The nanobody studied here covers a surface of a BrnT family toxin made of several β-strands, adjoining loops and a stretch of helix. The strands present hydrophobic side chains, bordered by charged ones. All structures are modelled, and the effect of each replacement is inferred from how favorable the predicted interface appears, without experimental measurement.

Target sequence: MIKLIIKRIIWLEEFIEKIYLKHNVKQKEVYEILFGNTLYRFVEKGHRKNENIFVGLGKTPNERYLIVFFVYKKDGSVLVISARDMTKKEKKHYDNEK

Starting nanobody sequence: QVQLVETGGGLVQTGGSLRLSCKASGRTDEIFFMGWFRQAPGKERDFVAKIFWVAGTTTYADSVKGRFTISRDNASNMVYLLMNNLKPEDTAVYYCAAIDFFGTDTTNPERYDYWGQGTQVTVSS

Structure prediction before any mutation:
Amino acid sequence: MIKLIIKRIIWLEEFIEKIYLKHNVKQKEVYEILFGNTLYRFVEKGHRKNENIFVGLGKTPNERYLIVFFVYKKDGSVLVISARDMTKKEKKHYDNEK
Amino acid sequence: QVQLVETGGGLVQTGGSLRLSCKASGRTDEIFFMGWFRQAPGKERDFVAKIFWVAGTTTYADSVKGRFTISRDNASNMVYLLMNNLKPEDTAVYYCAAIDFFGTDTTNPERYDYWGQGTQVTVSS
């Protein structure tokens, strides 16, 4: 089980806007996922050394299943690059692991 | 479901260039990775290049680094492979492929769930 210590979330305004317009996901919901009981999975190396890309799968208090894509930085900060509702396959994986 | 269609293959002389295109359709919002693989006669499918769909991070096989470039256009759901300085050993059927889930070992063709039909690239001496 991957465990990440997330110290803070870095937001770029363009990602906030696109995530909301494209996927109807609010910053509040991303916080609910990343600081809740989150299932983390490694996806790919980042462009910079010691910066890896992960997904965080979780469920909001309102029972919305979300997947958050983020860069995990060496200092424990996170740059959110996308977020959306889980697919059926992702939801099944999440439910089986929790 | 994701459908993939490759175009742009052909015959080219050593040292030449070619750009392959792959159009993705269907549930493309679920894609994690798009990749190019190639299969020479009598050989297994080999990894060429991949791109992480959300962030655009690219990875190349050692044999093509500096010569090939993978790129994407998310608006049109297109992935490209620009092949420069082509060599006879690049002759193969080139396949576009996609993964719609997270995980490791993403240069392994067995990890890819969706495949195009392939496009022939022939590099003459």

Numbering is sequential along each chain and follows no antibody scheme. Replacements are always in the binder, and toxin residues are marked as the target's. Each mutant is made from, and compared with, the template, meaning the best design so far.

Replacing Phe32 with Tyr, Lys50 with His and Phe101 with Glu gives a far poorer predicted binder. No reliable pose emerges, so only the former contacts are known: Phe32 in CDR1 lies against target Val43 and Phe69, Lys50 in CDR2 forms a salt bridge with target Glu44, and Phe101 in CDR3 rests on target Lys89, Glu90 and His93. Removing the lysine's charge or putting an acid near target Glu90 could each be costly.

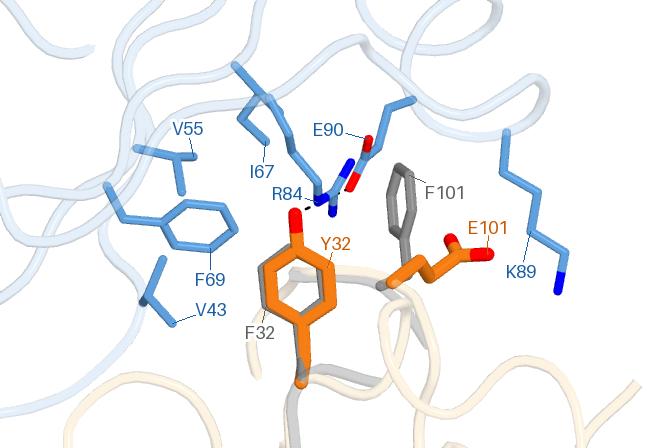
Phe32 to Tyr and Phe101 to Glu near target Val43, Phe69, Lys89 and Glu90, with old side chains in gray, new ones in orange and target residues in blue. Here and below, any dashes link polar atoms that lie close in one sampled model; only those that persist from model to model count as bonds in the text.

With Glu30 to Thr and Phe102 to Leu, predicted binding is greatly reduced. Position 30 in CDR1 still touches target Thr87. Phe102 in CDR3 spans target Arg41, Val55, Leu57 and His93, whereas leucine keeps only the first of these and adds target Val43. The smaller side chain probably underfills this site, although the two replacements are not separated.

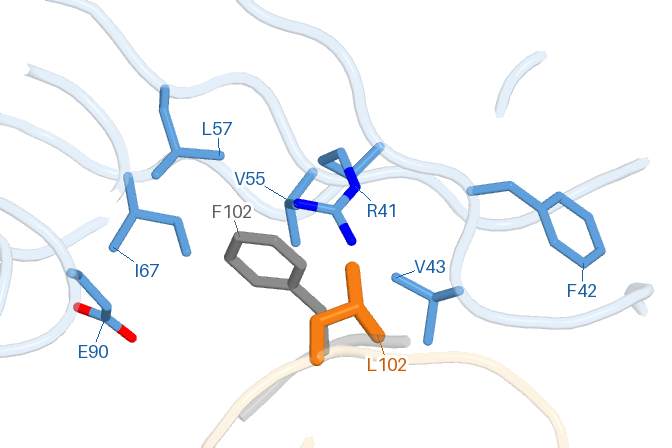
Phe102 to Leu, with target Arg41, Val43, Val55 and Leu57.

The combination of Asp29 to Glu, Phe32 to Ile and Gly103 to Tyr is predicted to be tolerated, ranking about level with the template, which stays. Ile32 retains target Phe69 but loses target Val43, while positions 29 and 103 remain marginal to the interface. New contacts, including those of Phe102 with target Ile67 and Glu90, may offset the loss.

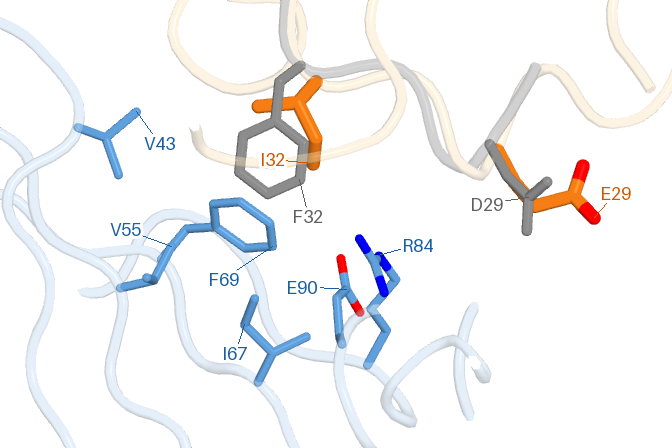
Phe32 to Ile and Asp29 to Glu, with target Val43, Phe69 and Arg84.

The mutant carrying Asp29 to Gly, Phe101 to Trp and Gly103 to Ala ranks worse. Tryptophan covers the same target residues as phenylalanine, position 29 still only grazes target Arg84, and position 103 loses a faint contact with target Phe42 and Val43. These small differences do not clearly explain the decline.

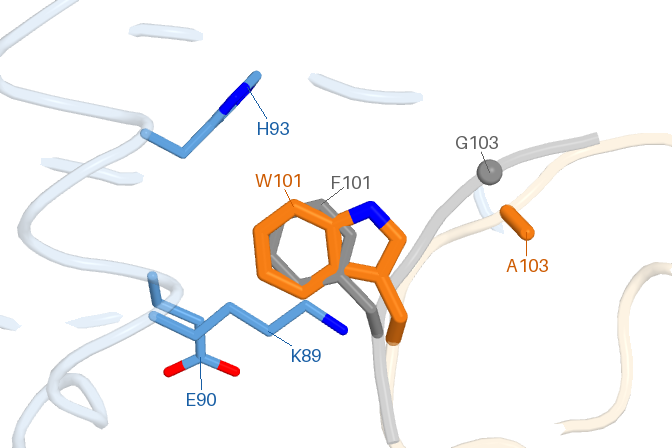
Phe101 to Trp and Gly103 to Ala, with target Lys89, Glu90 and His93.

Glu30 to Asp, Asp100 to Glu and Phe101 to Leu are together predicted to destabilize the complex severely. The model finds no dependable pose. In the template, Asp100 in CDR3 pairs with target Lys89, on which Phe101 also rests. Altering both the acid's reach and its neighbor's shape may upset this arrangement, despite the conservative chemistry.

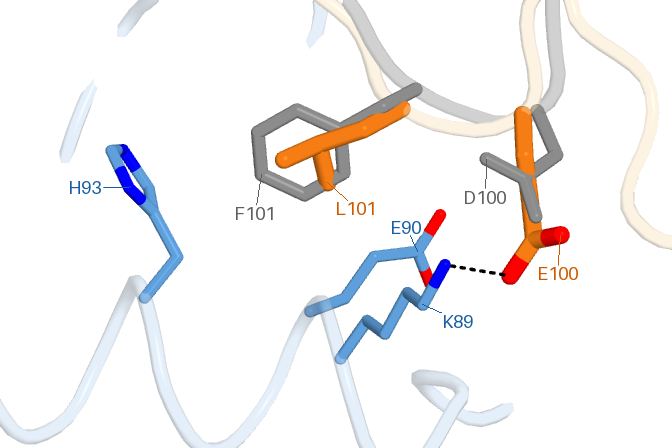
Phe101 to Leu and Asp100 to Glu, with target Lys89, Glu90 and His93.

Phe32 to Tyr alone gives a better predicted binder. The ring stays against target Phe69 and exchanges its contact with target Val43 for one with target Glu90, to which it forms a hydrogen bond. Tyrosine appears to suit a place where a hydrophobic patch meets a carboxylate. The first mutant's decline therefore probably involves its other replacements. The Tyr32 design becomes the template.

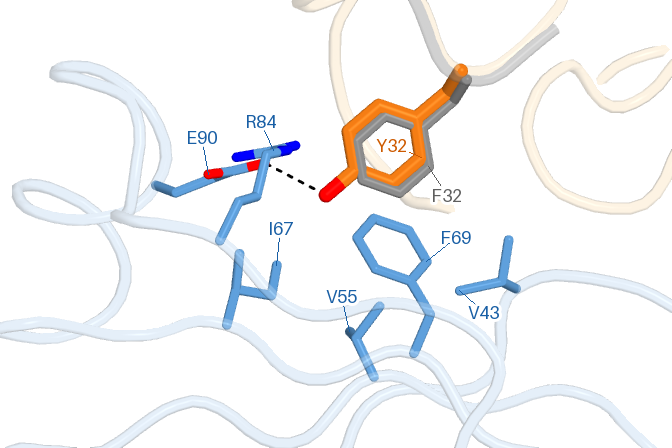
Phe32 to Tyr, with target Val43, Phe69 and Glu90.

Introducing Phe33 to His, Phe52 to Trp and Thr59 to Arg is predicted to be highly damaging. Phe33 in CDR1 lies on target Val43 and Glu44, but histidine only brushes the valine. In CDR2, Trp52 keeps target Val43 and Ile53 and reaches Ile81, yet gives up target Glu44 and Phe69, and Arg59 finds no lasting partner. The bulkier ring may fit poorly here, but its share of the loss is unknown.

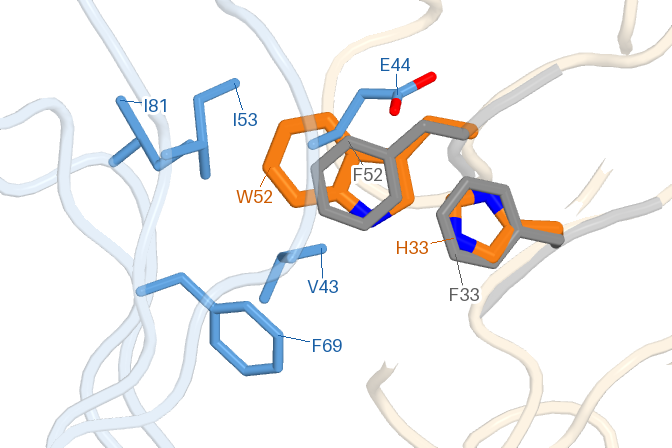
Phe52 to Trp and Phe33 to His, with target Val43, Glu44, Ile53, Phe69 and Ile81.

Gly56 to Arg leaves predicted binding essentially unchanged. Either residue at this CDR2 position makes only glancing contact with target His47, so the added charge seems to have nothing to engage. The arginine is not carried forward.

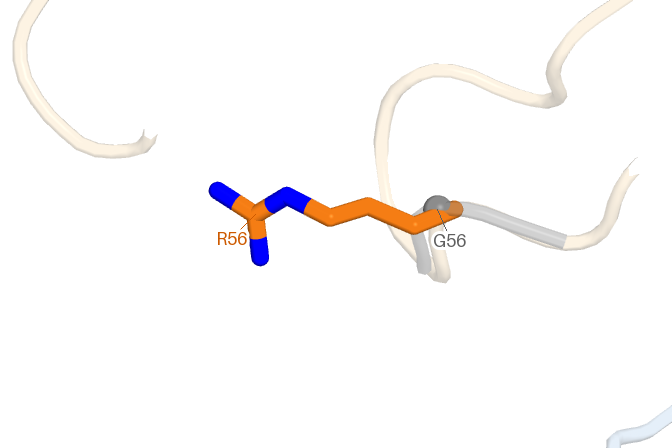
Gly56 to Arg, with no target residue near enough to be drawn.

When Ala55 is changed to Gly and Thr59 to Ile, predicted binding is reduced. The backbone hydrogen bond from Ala55 to target His47 disappears, and Thr57 shifts from target Glu44 to His47. Position 59 remains peripheral. Glycine can form the same backbone bonds as alanine, so its greater flexibility may be what loosens this part of CDR2.

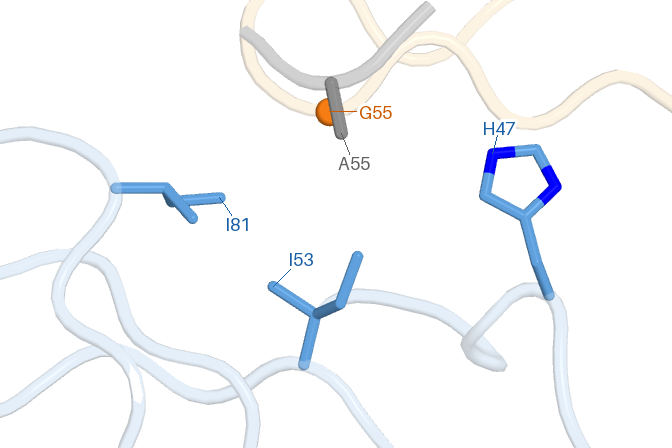
Ala55 to Gly, with target His47, Ile53 and Ile81.

Asp100 to Gly with Phe102 to Ile ranks far worse. Glycine cannot form the salt bridge to target Lys89, and isoleucine touches target Arg41 without reaching Val55, Leu57 or His93. Glu30, Phe52 and Phe101 also shed contacts. As with leucine, an aliphatic residue at 102 covers less of the site than phenylalanine does.

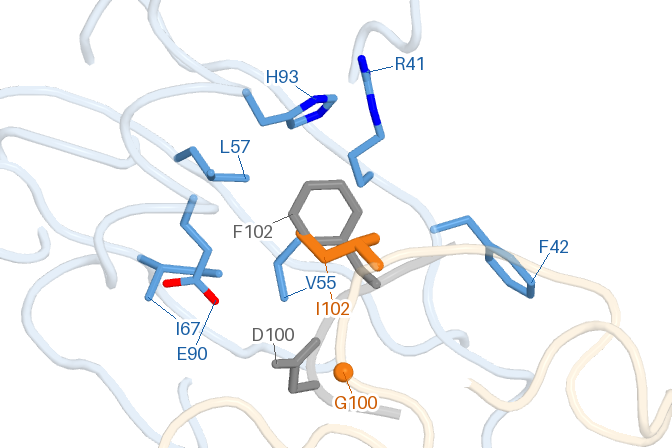
Phe102 to Ile and Asp100 to Gly, with target Arg41, Val55, Leu57 and His93.

Phe33 to His, Val54 to Ile and Asp105 to Asn are jointly predicted to stabilize the complex. His33 lies against target Glu44, without the phenylalanine's contact to target Val43. Ile54 in CDR2 meets target Phe69 and Ile81 as valine does, perhaps filling the space more fully, and position 105 in CDR3 has no steady partner. Thr57 and Thr59 gain contacts with target Lys45, the latter a hydrogen bond. No single replacement can be credited, but His33 is evidently acceptable in this setting. All three enter the template.

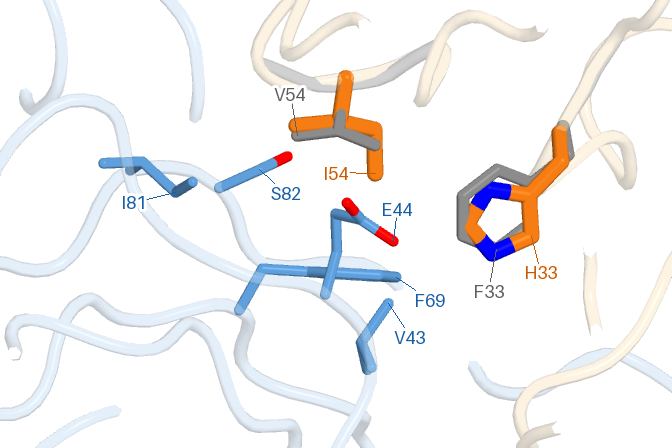
Val54 to Ile and Phe33 to His, with target Val43, Glu44, Phe69 and Ile81.

Pro109 to Glu ranks about the same as the template. This CDR3 position makes no persistent contact with the target as either residue, consistent with the neutral result, and the template is retained.

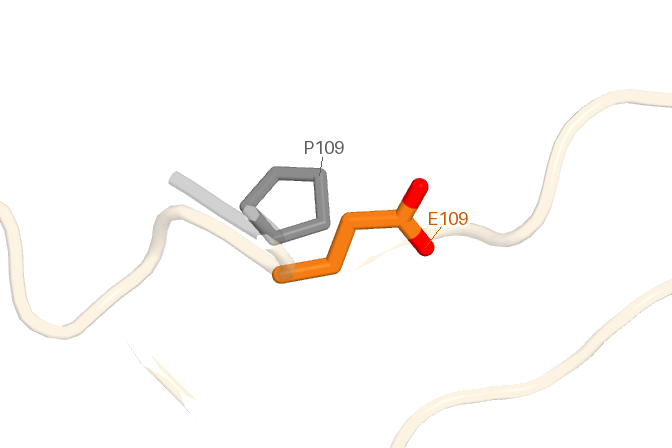
Pro109 to Glu, with no target residue within drawing range.

Pairing Trp53 to Leu with Pro109 to Glu is predicted to be advantageous. Neither position steadily touches the target before or after, so the contacts offer no explanation. Because Glu109 alone is neutral, the gain probably comes from Leu53 or from the combination, possibly through the conformation of CDR2. Both are carried forward.

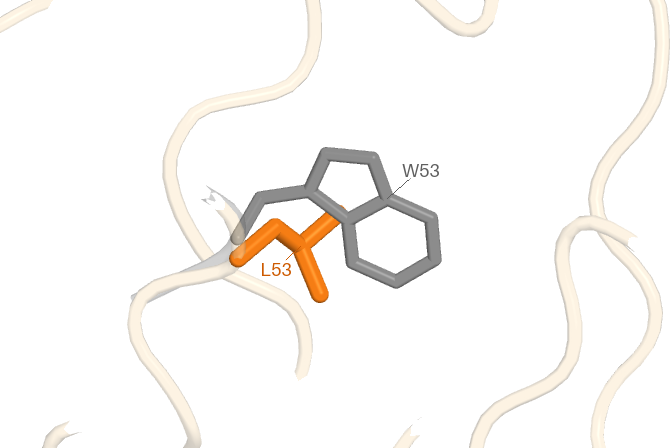
Trp53 to Leu, with no target residue close enough to appear.

Tyr32 to Phe with Thr106 to Lys yields a much poorer predicted binder. Phe32 sits among target Val43, Val55 and Phe69 but lacks the hydroxyl that bonds to target Glu90, and position 106 loses a light contact with target Glu44. Phe101 also moves from target Lys89 toward Arg41 and Leu57. The result agrees with the earlier benefit of tyrosine, though Lys106 may contribute.

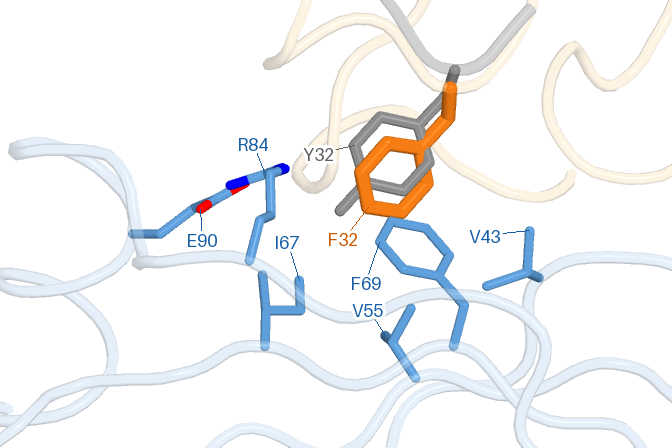
Tyr32 to Phe, with target Val43, Val55, Phe69 and Glu90.

The single replacement Asp100 to Gln sharply reduces predicted binding. The neutral amide scarcely reaches target Lys89, and the salt bridge from binder Asp113 to the same lysine is lost as well. This suggests that the short acidic side chain at 100 holds a cluster of charges together.

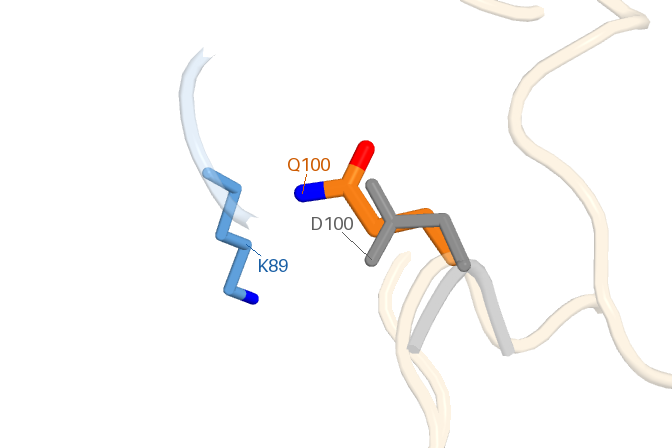
Asp100 to Gln, with target Lys89.

Tyr32 to Trp is predicted to be damaging. The indole keeps the tyrosine's partners, including a hydrogen bond to target Glu90, and adds target Val55 and Ile67. However, His33 leaves target Glu44, and Thr57 trades its packing on target Glu44 and Lys45 for a hydrogen bond to the former and contact with target Gly46. The larger ring seems to gain its contacts by displacing other parts of the binder.

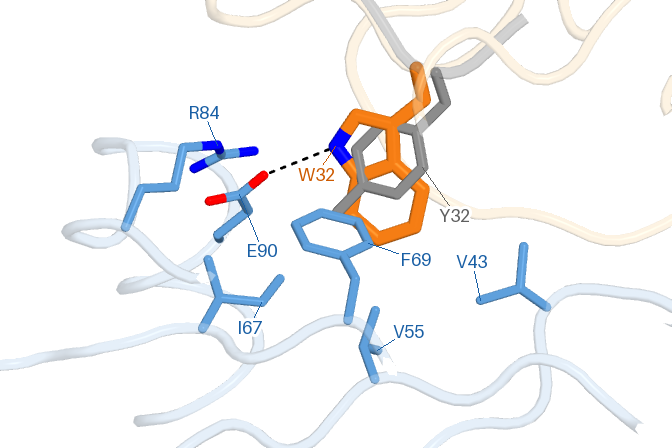
Tyr32 to Trp, with target Val43, Val55, Ile67, Phe69 and Glu90.

With Thr58 to Ile and Phe101 to Gln, the design ranks far worse. Position 58 in CDR2 gives up only a slight contact with target Lys45. Glutamine keeps target Lys89 but not Glu90 or His93, and His33 and Thr57 come away from target Glu44. A flexible polar chain is probably a weak substitute for a flat ring against this helix.

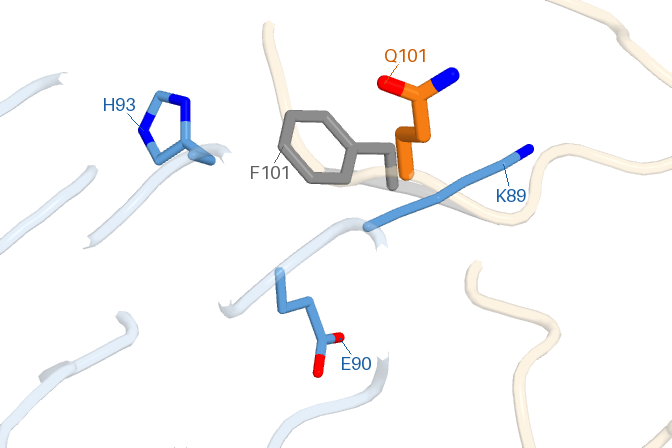
Phe101 to Gln, with target Lys89, Glu90 and His93.

Tyr32 to His, Ile54 to Arg and Thr57 to Val are together predicted to be strongly destabilizing. His32 keeps target Phe69 but loses target Val43 and the hydrogen bond to Glu90. Arg54 leaves target Ile81 and brings a positive charge close to target Arg84. Val57 lies along target residues 44 to 47 but has no hydroxyl to bond with the backbone of target Lys45. Any of these could contribute.

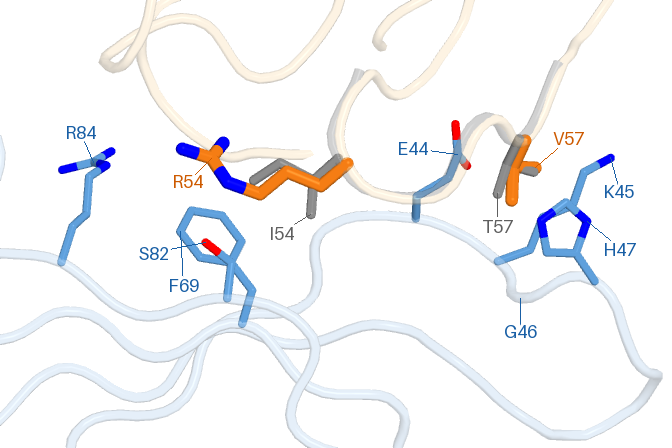
Thr57 to Val and Ile54 to Arg, with target Glu44, Lys45, His47, Phe69 and Arg84.

The best design overall carries Phe32 to Tyr, Phe33 to His, Trp53 to Leu, Val54 to Ile, Asp105 to Asn and Pro109 to Glu. It ranks far better than the starting nanobody, and its interface is predicted with confidence.

Final sequence: QVQLVETGGGLVQTGGSLRLSCKASGRTDEIYHMGWFRQAPGKERDFVAKIFLIAGTTTYADSVKGRFTISRDNASNMVYLLMNNLKPEDTAVYYCAAIDFFGTNTTNEERYDYWGQGTQVTVSS

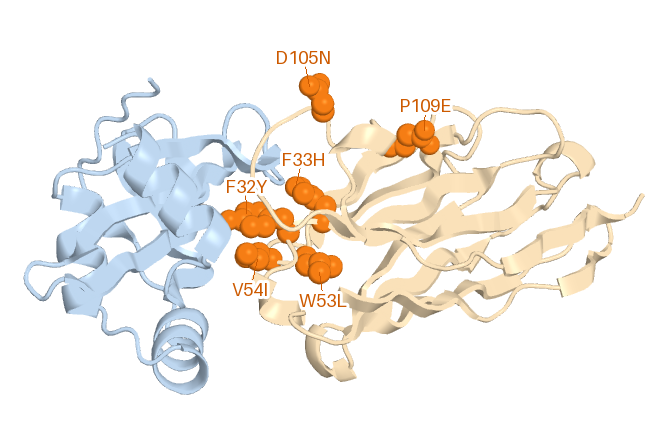
The whole final complex, with the target in pale blue, the binder in pale orange and side chains that differ from the start as orange spheres.

For this target, the predictions favor hydrophobic side chains of the right size on the strands, with specific polar partners around them. The clearest preferences, each tested singly, are for tyrosine at binder position 32, between target Phe69 and Glu90, and aspartate at 100, which joins Asp113 in pairing with target Lys89. Combined replacements suggest keeping Phe101 against the helix, Phe102 across target Arg41, Val55, Leu57 and His93, Phe52 on target Val43 and Ile53, and a branched aliphatic residue at 54 against target Phe69 and Ile81. Along target residues 44 to 47, the favored design uses Lys50 for a salt bridge, His33 for packing, and Thr57 and the Ala55 backbone for hydrogen bonds.

The predictions argue against tryptophan at 32 and loss of the charge at 100. Less directly, they disfavor non-aromatic residues at 101 and 102, tryptophan at 52 or 101, glycine at 55 and a positive charge near target Arg84. Positions 56 and 109 accept the charged residues tried, with no predicted gain from either alone.